Single changes to a nanobody directed at a DUF1801 domain-containing protein

The target is a DUF1801 domain-containing protein from Oscillospiraceae, possibly a single domain of it, with the sequence: MKELSEVIYKVKTHPWVARFASEYRFPGWYIDTNGCYGCLLSKYWISVFVNDYDKTLDITVDTIGKSGYLDKNLELETAEDDAALAAIARRLMSQYAEKC

The starting nanobody, numbered sequentially along its chain, has the sequence: QVQLQESGGGLVQAGGSLRLSCAKSGRTINIYAMGWFRQAPGKEREFVAAIRWRDGSTNYADSVKGRFTILRDKGMNTAYLQMNSLEPEDTAVYYCAAIRPGYNITTSGSFWGQGTQVTVSS

Predicted complex (target, then binder):
């Protein structure tokens, strides 16, 4: 079924994501085509993206299915500022690196 | 945390109609789609329908095309599934899903409701 890949909207990188990515240049992290700043950790995708409703940056950990799409959400967190979010990112990277 | 609250399930005779609702609440995230999946006893969960949140475009499983309609109300953060011409084979637990970018709506969602039972008697 190809229709969902064609329905996935293109998202410009939000300034908050770009700011976070420039300040916290974690090894192996990049901004993907969905405008999320993230990294592949074995079978997990950890990423930061903007939450337009709550006006926050959120961070998630998801599994990756065989097709390359995300399969299951394991974590969803947010923080009041970039430094707190970076601390969460480091904790999640450590936590999920041990599951490799 | 994102919360999805399903309602509208129940018992209906074959040929009948039901409308399912799924309200998204709690932590609000940007989604690209909401959708419905179903699982009958002893079977794998299967895709039913999805609607893209921005433009309202839809996708349906072949088994429900022409009978089911997915709708959304962005102001209410709610997706609906109008099910017409119900058949006993439609009997299942129906799950609402919210899908963020990176997921394939036909195989999985990011966040799931608890499920609502739909039973179609002959």
């Amino acid at each position: 079924m190809k229709e969902l890949s064609e329905v996935i909207y293109k998202v410009k990188t939000h300034p908050w994501v770009a700011r976070f990515a420039s300040e916290y240049r974690f090894p192996g992290w990049y901004i993907d085509t969905n405008g999320c700043y993230g990294c592949l950790l074995s079978k997990y995708w950890i990423s930061v993206f903007v939450n337009d409703y709550d006006k926050t940056l959120d961070i998630t950990v998801d599994t990756i299915g065989k097709s390359g799409y995300l399969d299951k959400n394991l974590e969803l967190e947010t923080a009041e500022d970039d430094a707190a979010l970076a601390a969460i990112a480091r904790r999640l990277m450590s936590q999920y690196a041990e599951k490799c | 945390q994102v919360q999805l609250q399903e309602s509208g399930g129940g018992l209906v005779q074959a040929g009948g109609s039901l409308r399912l609702s799924c309200a998204k609440s709690g932590r609000t995230i940007n989604i690209y789609a909401m959708g419905w999946f179903r699982q009958a006893p002893g079977k794998e969960r299967e895709f039913v329908a999805a609607i893209r949140w921005r433009d309202g475009s839809t996708n349906y499983a072949d088994s429900v095309k022409g009978r089911f309609t997915i709708l959304r109300d962005k102001g209410m953060n709610t997706a609906y599934l109008q099910m017409n011409s119900l058949e006993p084979e439609d009997t299942a637990v129906y799950y609402c899903a919210a899908i963020r970018p990176g997921y394939n709506i036909t195989t999985s969602g990011s966040f799931w409701g608890q499920g609502t039972q739909v039973t179609v008697s002959s």

All structures and binding outcomes described here are computational predictions, and none has been checked by experiment.

The first candidate carries G102->S in the nanobody's CDR3, and its predicted affinity decreases relative to the starting design. Serine adds a small polar side chain and restricts a backbone that glycine leaves flexible. Neither version is placed on the target with confidence, however, so no contact can account for the result. The starting design remains the incumbent, the best design so far and the one on which each new candidate is built.

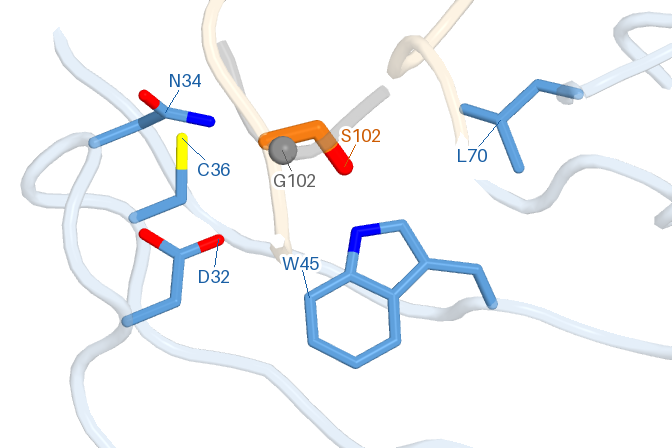
G102->S near target D32, N34, C36, W45 and L70, with the old binder laid onto the new pose, the old side chain in gray, the new one in orange and the target's residues in blue. Throughout, dashed lines are the polar contacts of just the one model drawn; a bond that most other predictions lack is treated as absent in the text.

With P101->S, one position earlier in CDR3, predicted affinity also decreases. Removing the proline ring should loosen the loop, which may be costly, but the binding mode is uncertain both before and after the change. P101 is retained.

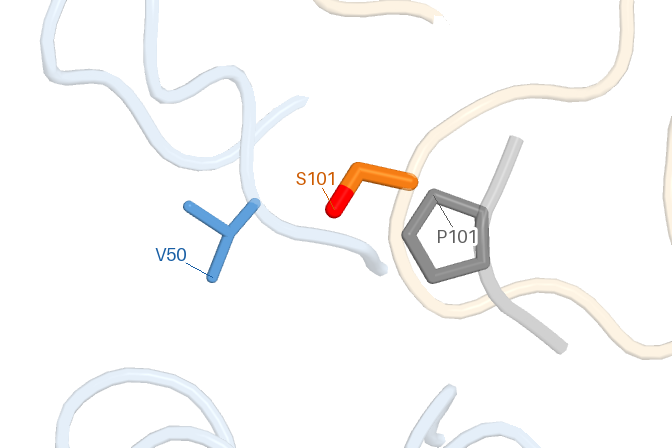
P101->S near target V50, with the old binder laid onto the new pose.

The change N30->K in CDR1 lowers predicted affinity. A short, neutral amide gives way to a long, positively charged side chain, and the nanobody still finds no reliable position on the target. Contacts therefore offer no explanation, and the incumbent stands.

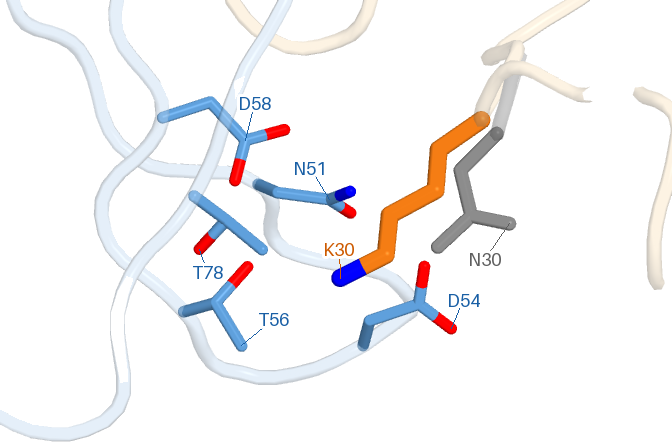
N30->K near target N51, D54, T56, D58 and T78, with the old binder laid onto the new pose.

Back in CDR3, N104->G brings a decrease in predicted affinity. Glycine removes the side chain and gives the loop more freedom, without producing a well-defined complex. The change is dropped.

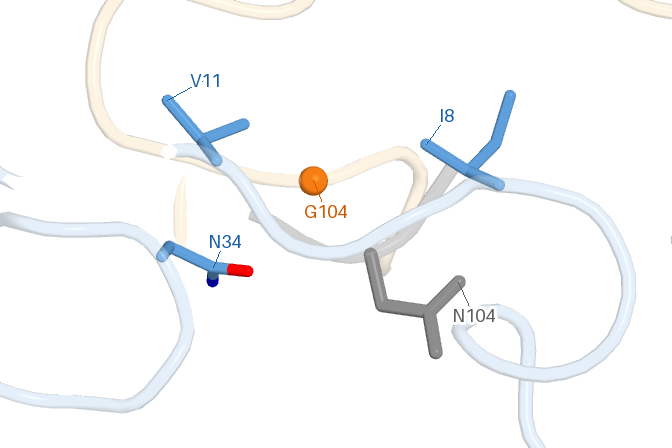
N104->G near target I8, V11 and N34, with the old binder laid onto the new pose.

Predicted affinity decreases for the candidate with Y103->V. This CDR3 position keeps some hydrophobic character but loses an aromatic ring and a hydroxyl group. Since neither design docks convincingly, the loss cannot be assigned to a particular interaction. The tyrosine stays.

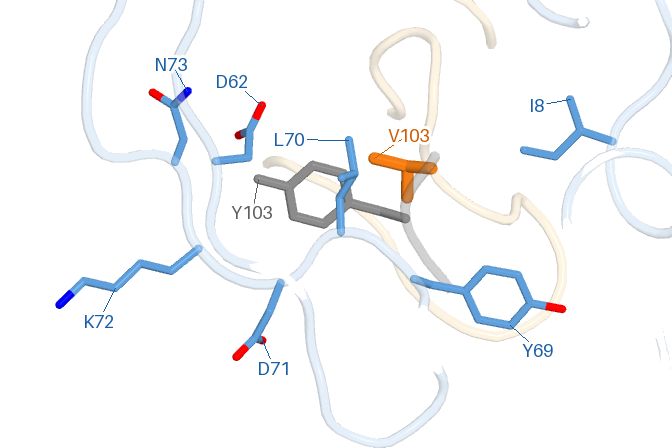
Y103->V with target I8, D62, Y69, L70, D71, K72 and N73.

The change N104->W gives a decrease in predicted affinity. Tryptophan offers a broad surface for packing, yet the placement of the nanobody remains unresolved. The smallest and largest residues have now both fared worse than asparagine, so size alone is a poor guide here, and N104 is kept.

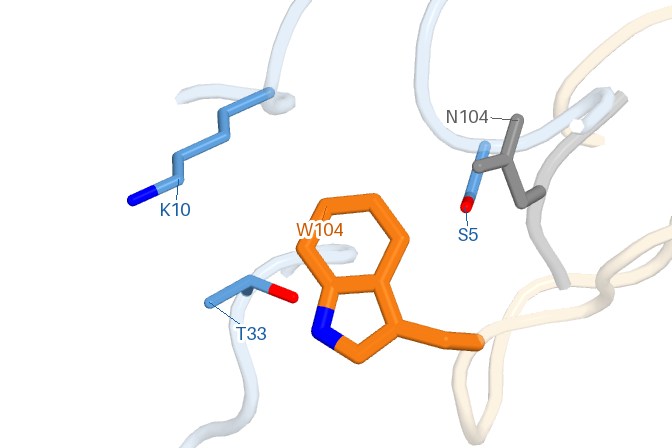
N104->W near target S5, K10 and T33, with the old binder laid onto the new pose.

When the candidate carries Y103->T, predicted affinity decreases. Threonine has a hydroxyl, but on a short, branched side chain shaped like that of valine. Both substitutions suggest that the reach or ring of tyrosine matters, although there is again no dependable pose against which to check this. The starting design is still the incumbent.

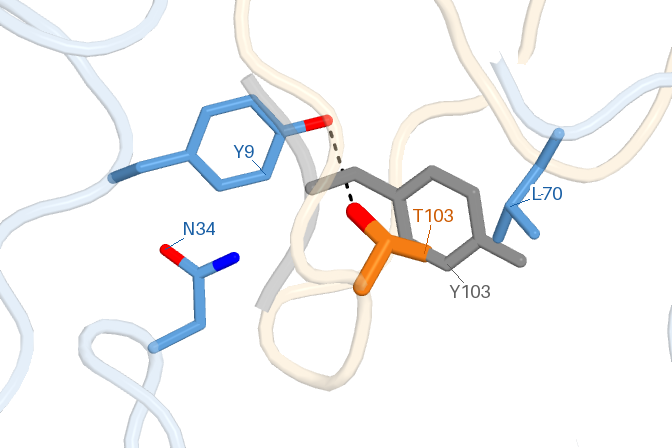
Y103->T near target Y9, N34 and L70, with the old binder laid onto the new pose.

With G109->A, toward the end of CDR3, predicted affinity increases. The nanobody now takes up a credible position on the target, in which A109 only grazes target D71. So slight a contact is unlikely to explain the gain. More plausibly, alanine narrows the range of shapes open to the loop and favors one that fits the target. This candidate becomes the incumbent.

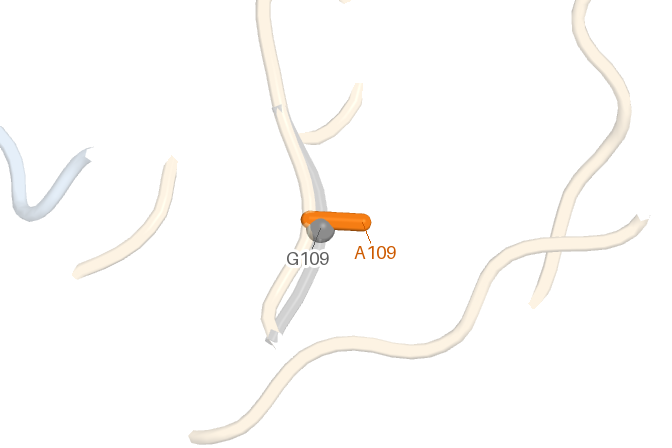
G109->A, with no target residue close enough to be drawn.

At the adjacent CDR3 position, S110->P decreases predicted affinity sharply. The serine makes only a glancing contact with target N73, but with proline the whole complex loses its defined pose. Proline removes a backbone NH and tightly constrains the chain, so the likely cause is a distorted loop more than the loss of that marginal contact. S110 is retained.

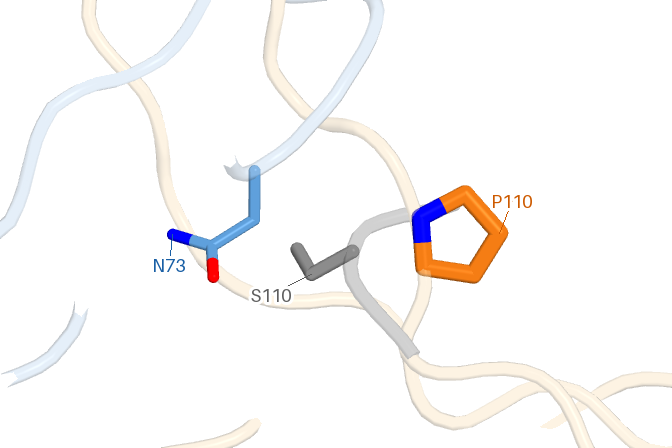
S110->P near target N73, with the variant laid onto the earlier design's pose.

The CDR1 change T28->N increases predicted affinity. Threonine and asparagine both form a backbone hydrogen bond to target N51 and lie against target Y53, so the contacts do not explain the difference. Asparagine is unbranched at its beta carbon and may accommodate the local backbone shape more easily. N28 joins A109 in the incumbent.

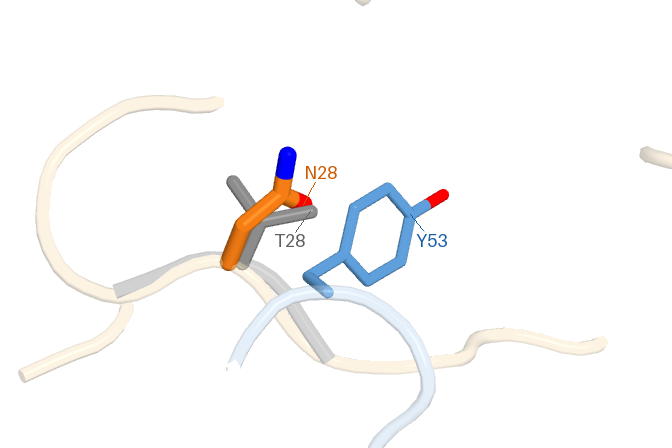
T28->N beside target Y53.

Predicted affinity increases with R52->Y in CDR2. Neither side chain keeps a consistent contact with the target in this comparison, so no new interaction can be credited. Exchanging a flexible, charged residue for a neutral aromatic one may give the nanobody a surface better suited to the nearby hydrophobic target residues V7 and I8. Y52 is carried forward.

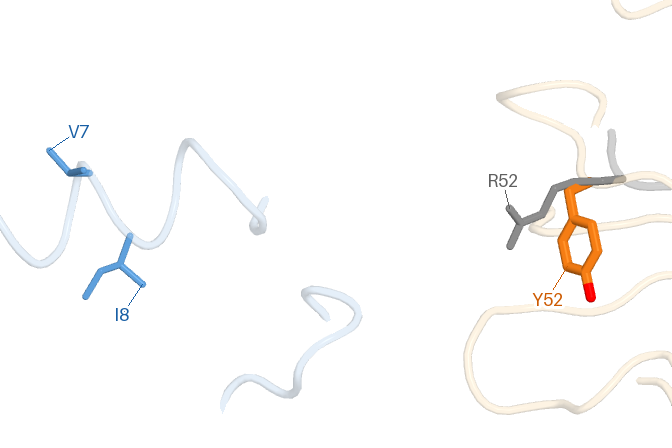
R52->Y near target V7 and I8.

Another CDR2 change, S57->R, leaves predicted affinity essentially unchanged. The position has no lasting contact with the target as either serine or arginine, which fits its tolerance of a much larger, charged side chain. With nothing gained, the incumbent keeps S57.

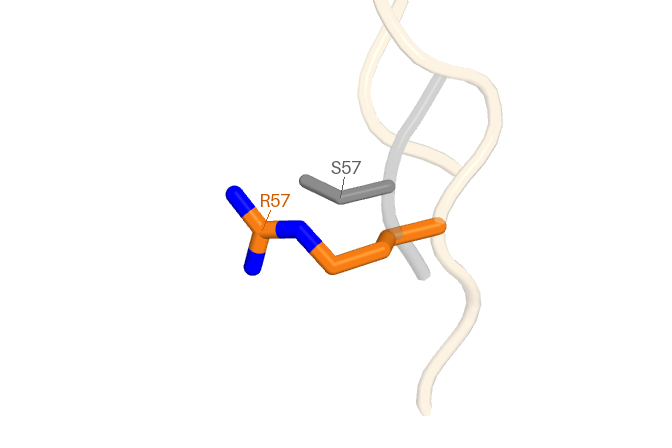
S57->R, with no target residue close enough to be drawn.

For N30->Y in CDR1, the result is a large decrease in predicted affinity. In the incumbent, N30 rests against target D52 and hydrogen bonds to both its side chain and its backbone. Tyrosine gives up these interactions and merely brushes target Y53. New packing appears elsewhere, of nanobody R27 on target L76 and nanobody I29 on target N51, but does not compensate. Together with the earlier lysine result, this suggests that the site suits a compact amide able to donate hydrogen bonds at short range. N30 stays.

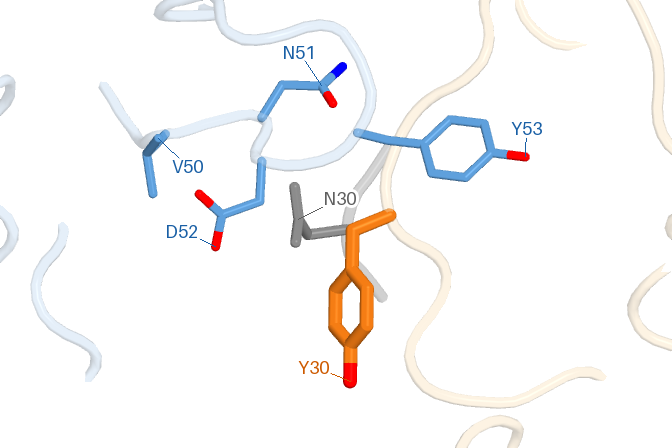
N30->Y with target V50, N51, D52 and Y53.

In CDR3, I105->P raises predicted affinity. Neither residue engages the target consistently, but contacts change around it. Nanobody F111 gains packing against target N73, while nanobody I29 loses its contact with target L76 and nanobody S108 loses a hydrogen bond to target D71. These exchanges do not obviously add up to a gain, and the benefit may come from proline holding the loop in a favorable shape. The contrast with position 110 shows how much the effect of proline depends on its location. P105 enters the incumbent.

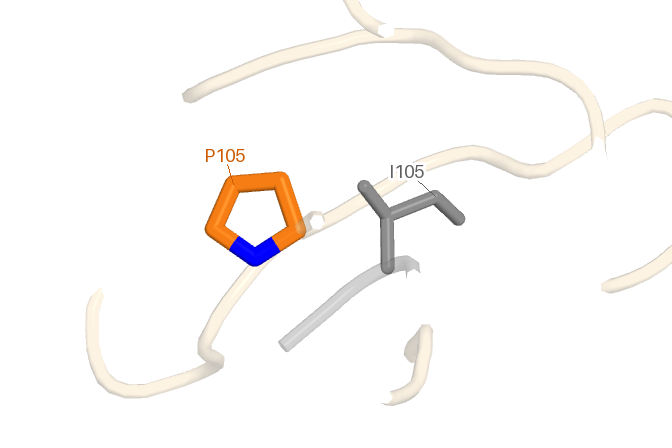
I105->P, with no target residue close enough to be drawn.

The candidate with G102->R in CDR3 shows a steep decrease in predicted affinity. G102 makes a main-chain hydrogen bond with the backbone of target L70. Arginine preserves that bond and adds packing against target W45 and L70, but the pose shifts, and nanobody Y52 comes against target I8. The additional contacts bring no net benefit, perhaps because the nanobody must leave its preferred position to make room for the side chain. The change is rejected.

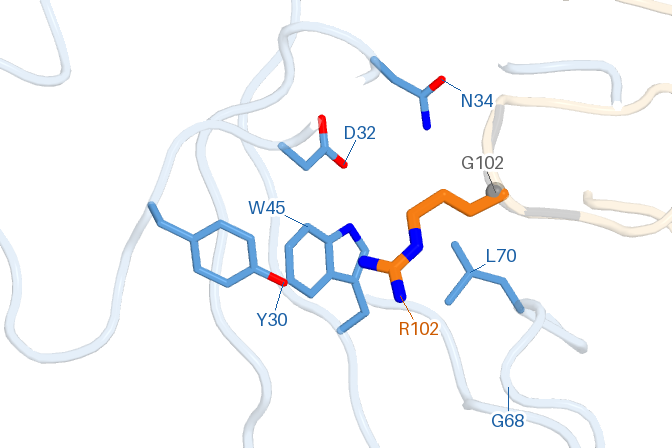
G102->R with target Y30, D32, N34, W45, G68 and L70.

Predicted affinity also decreases greatly with G102->A. In place of a defined complex with its backbone bond to target L70, the model gives no trustworthy pose, although only a methyl group has been added. Serine, arginine and alanine have all fared worse than glycine, which suggests that the position lacks room for a side chain or needs a backbone conformation that glycine adopts most readily. G102 is kept.

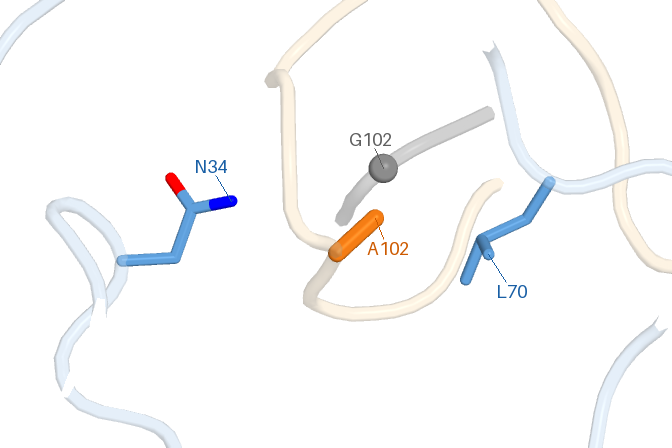
G102->A with target N34 and L70.

The best design overall carries T28->N/R52->Y/I105->P/G109->A. Its predicted affinity is far higher than that of the starting design, and its interface is modelled with confidence. Its sequence is: QVQLQESGGGLVQAGGSLRLSCAKSGRNINIYAMGWFRQAPGKEREFVAAIYWRDGSTNYADSVKGRFTILRDKGMNTAYLQMNSLEPEDTAVYYCAAIRPGYNPTTSASFWGQGTQVTVSS

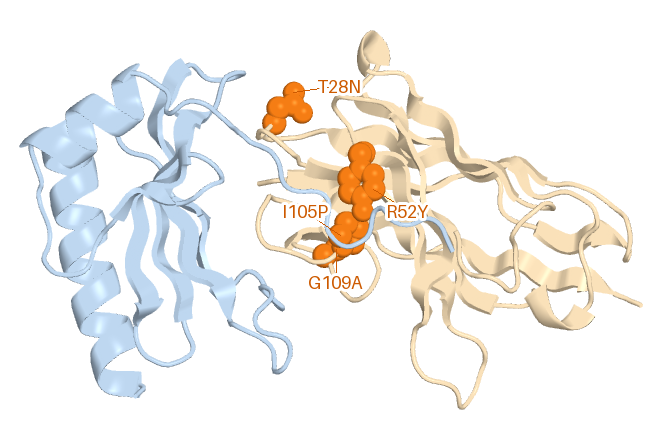
The whole final complex, with the target in pale blue, the nanobody in pale orange and the side chains that differ from the start as orange spheres.

The predictions favor a binder whose CDR3 lies closely along target residues 69 to 73. Glycine at nanobody position 102 pairs with the backbone of target L70. Y103 packs against target D62, L70, D71 and K72, and hydrogen bonds to D62 and to the backbone of K72 and N73, a role suited to a long aromatic side chain with a polar tip. Nanobody R100 forms a salt bridge with target D62 and lies against F49. Around this core, nanobody P101 meets target N34, N104 meets target Y69, S108 packs on target D71 and bonds to its backbone, and F111 covers target N73 and L76.

On the CDR1 side, the modelled interface pairs an acidic part of the target with positive charge and compact amides. Nanobody R27 forms salt bridges with target D54 and D58, N28 engages target N51 and Y53, and N30 hydrogen bonds to target D52. Target Y9 provides a further packing surface for nanobody Y32, Y52 and R54, with Y52 also contacting target V7 in the final model. Several of these residues, including R27 and R100, are never varied, so their importance is inferred from the structure alone.

The predictions also favor alanine at 109 and proline at 105, which probably act through loop shape. They disfavor adding a side chain at 102, replacing N30 with a long or bulky residue, and placing proline at 110. Less certainly, because those comparisons lack a defined pose, they argue against shortening Y103 or replacing P101 or N104.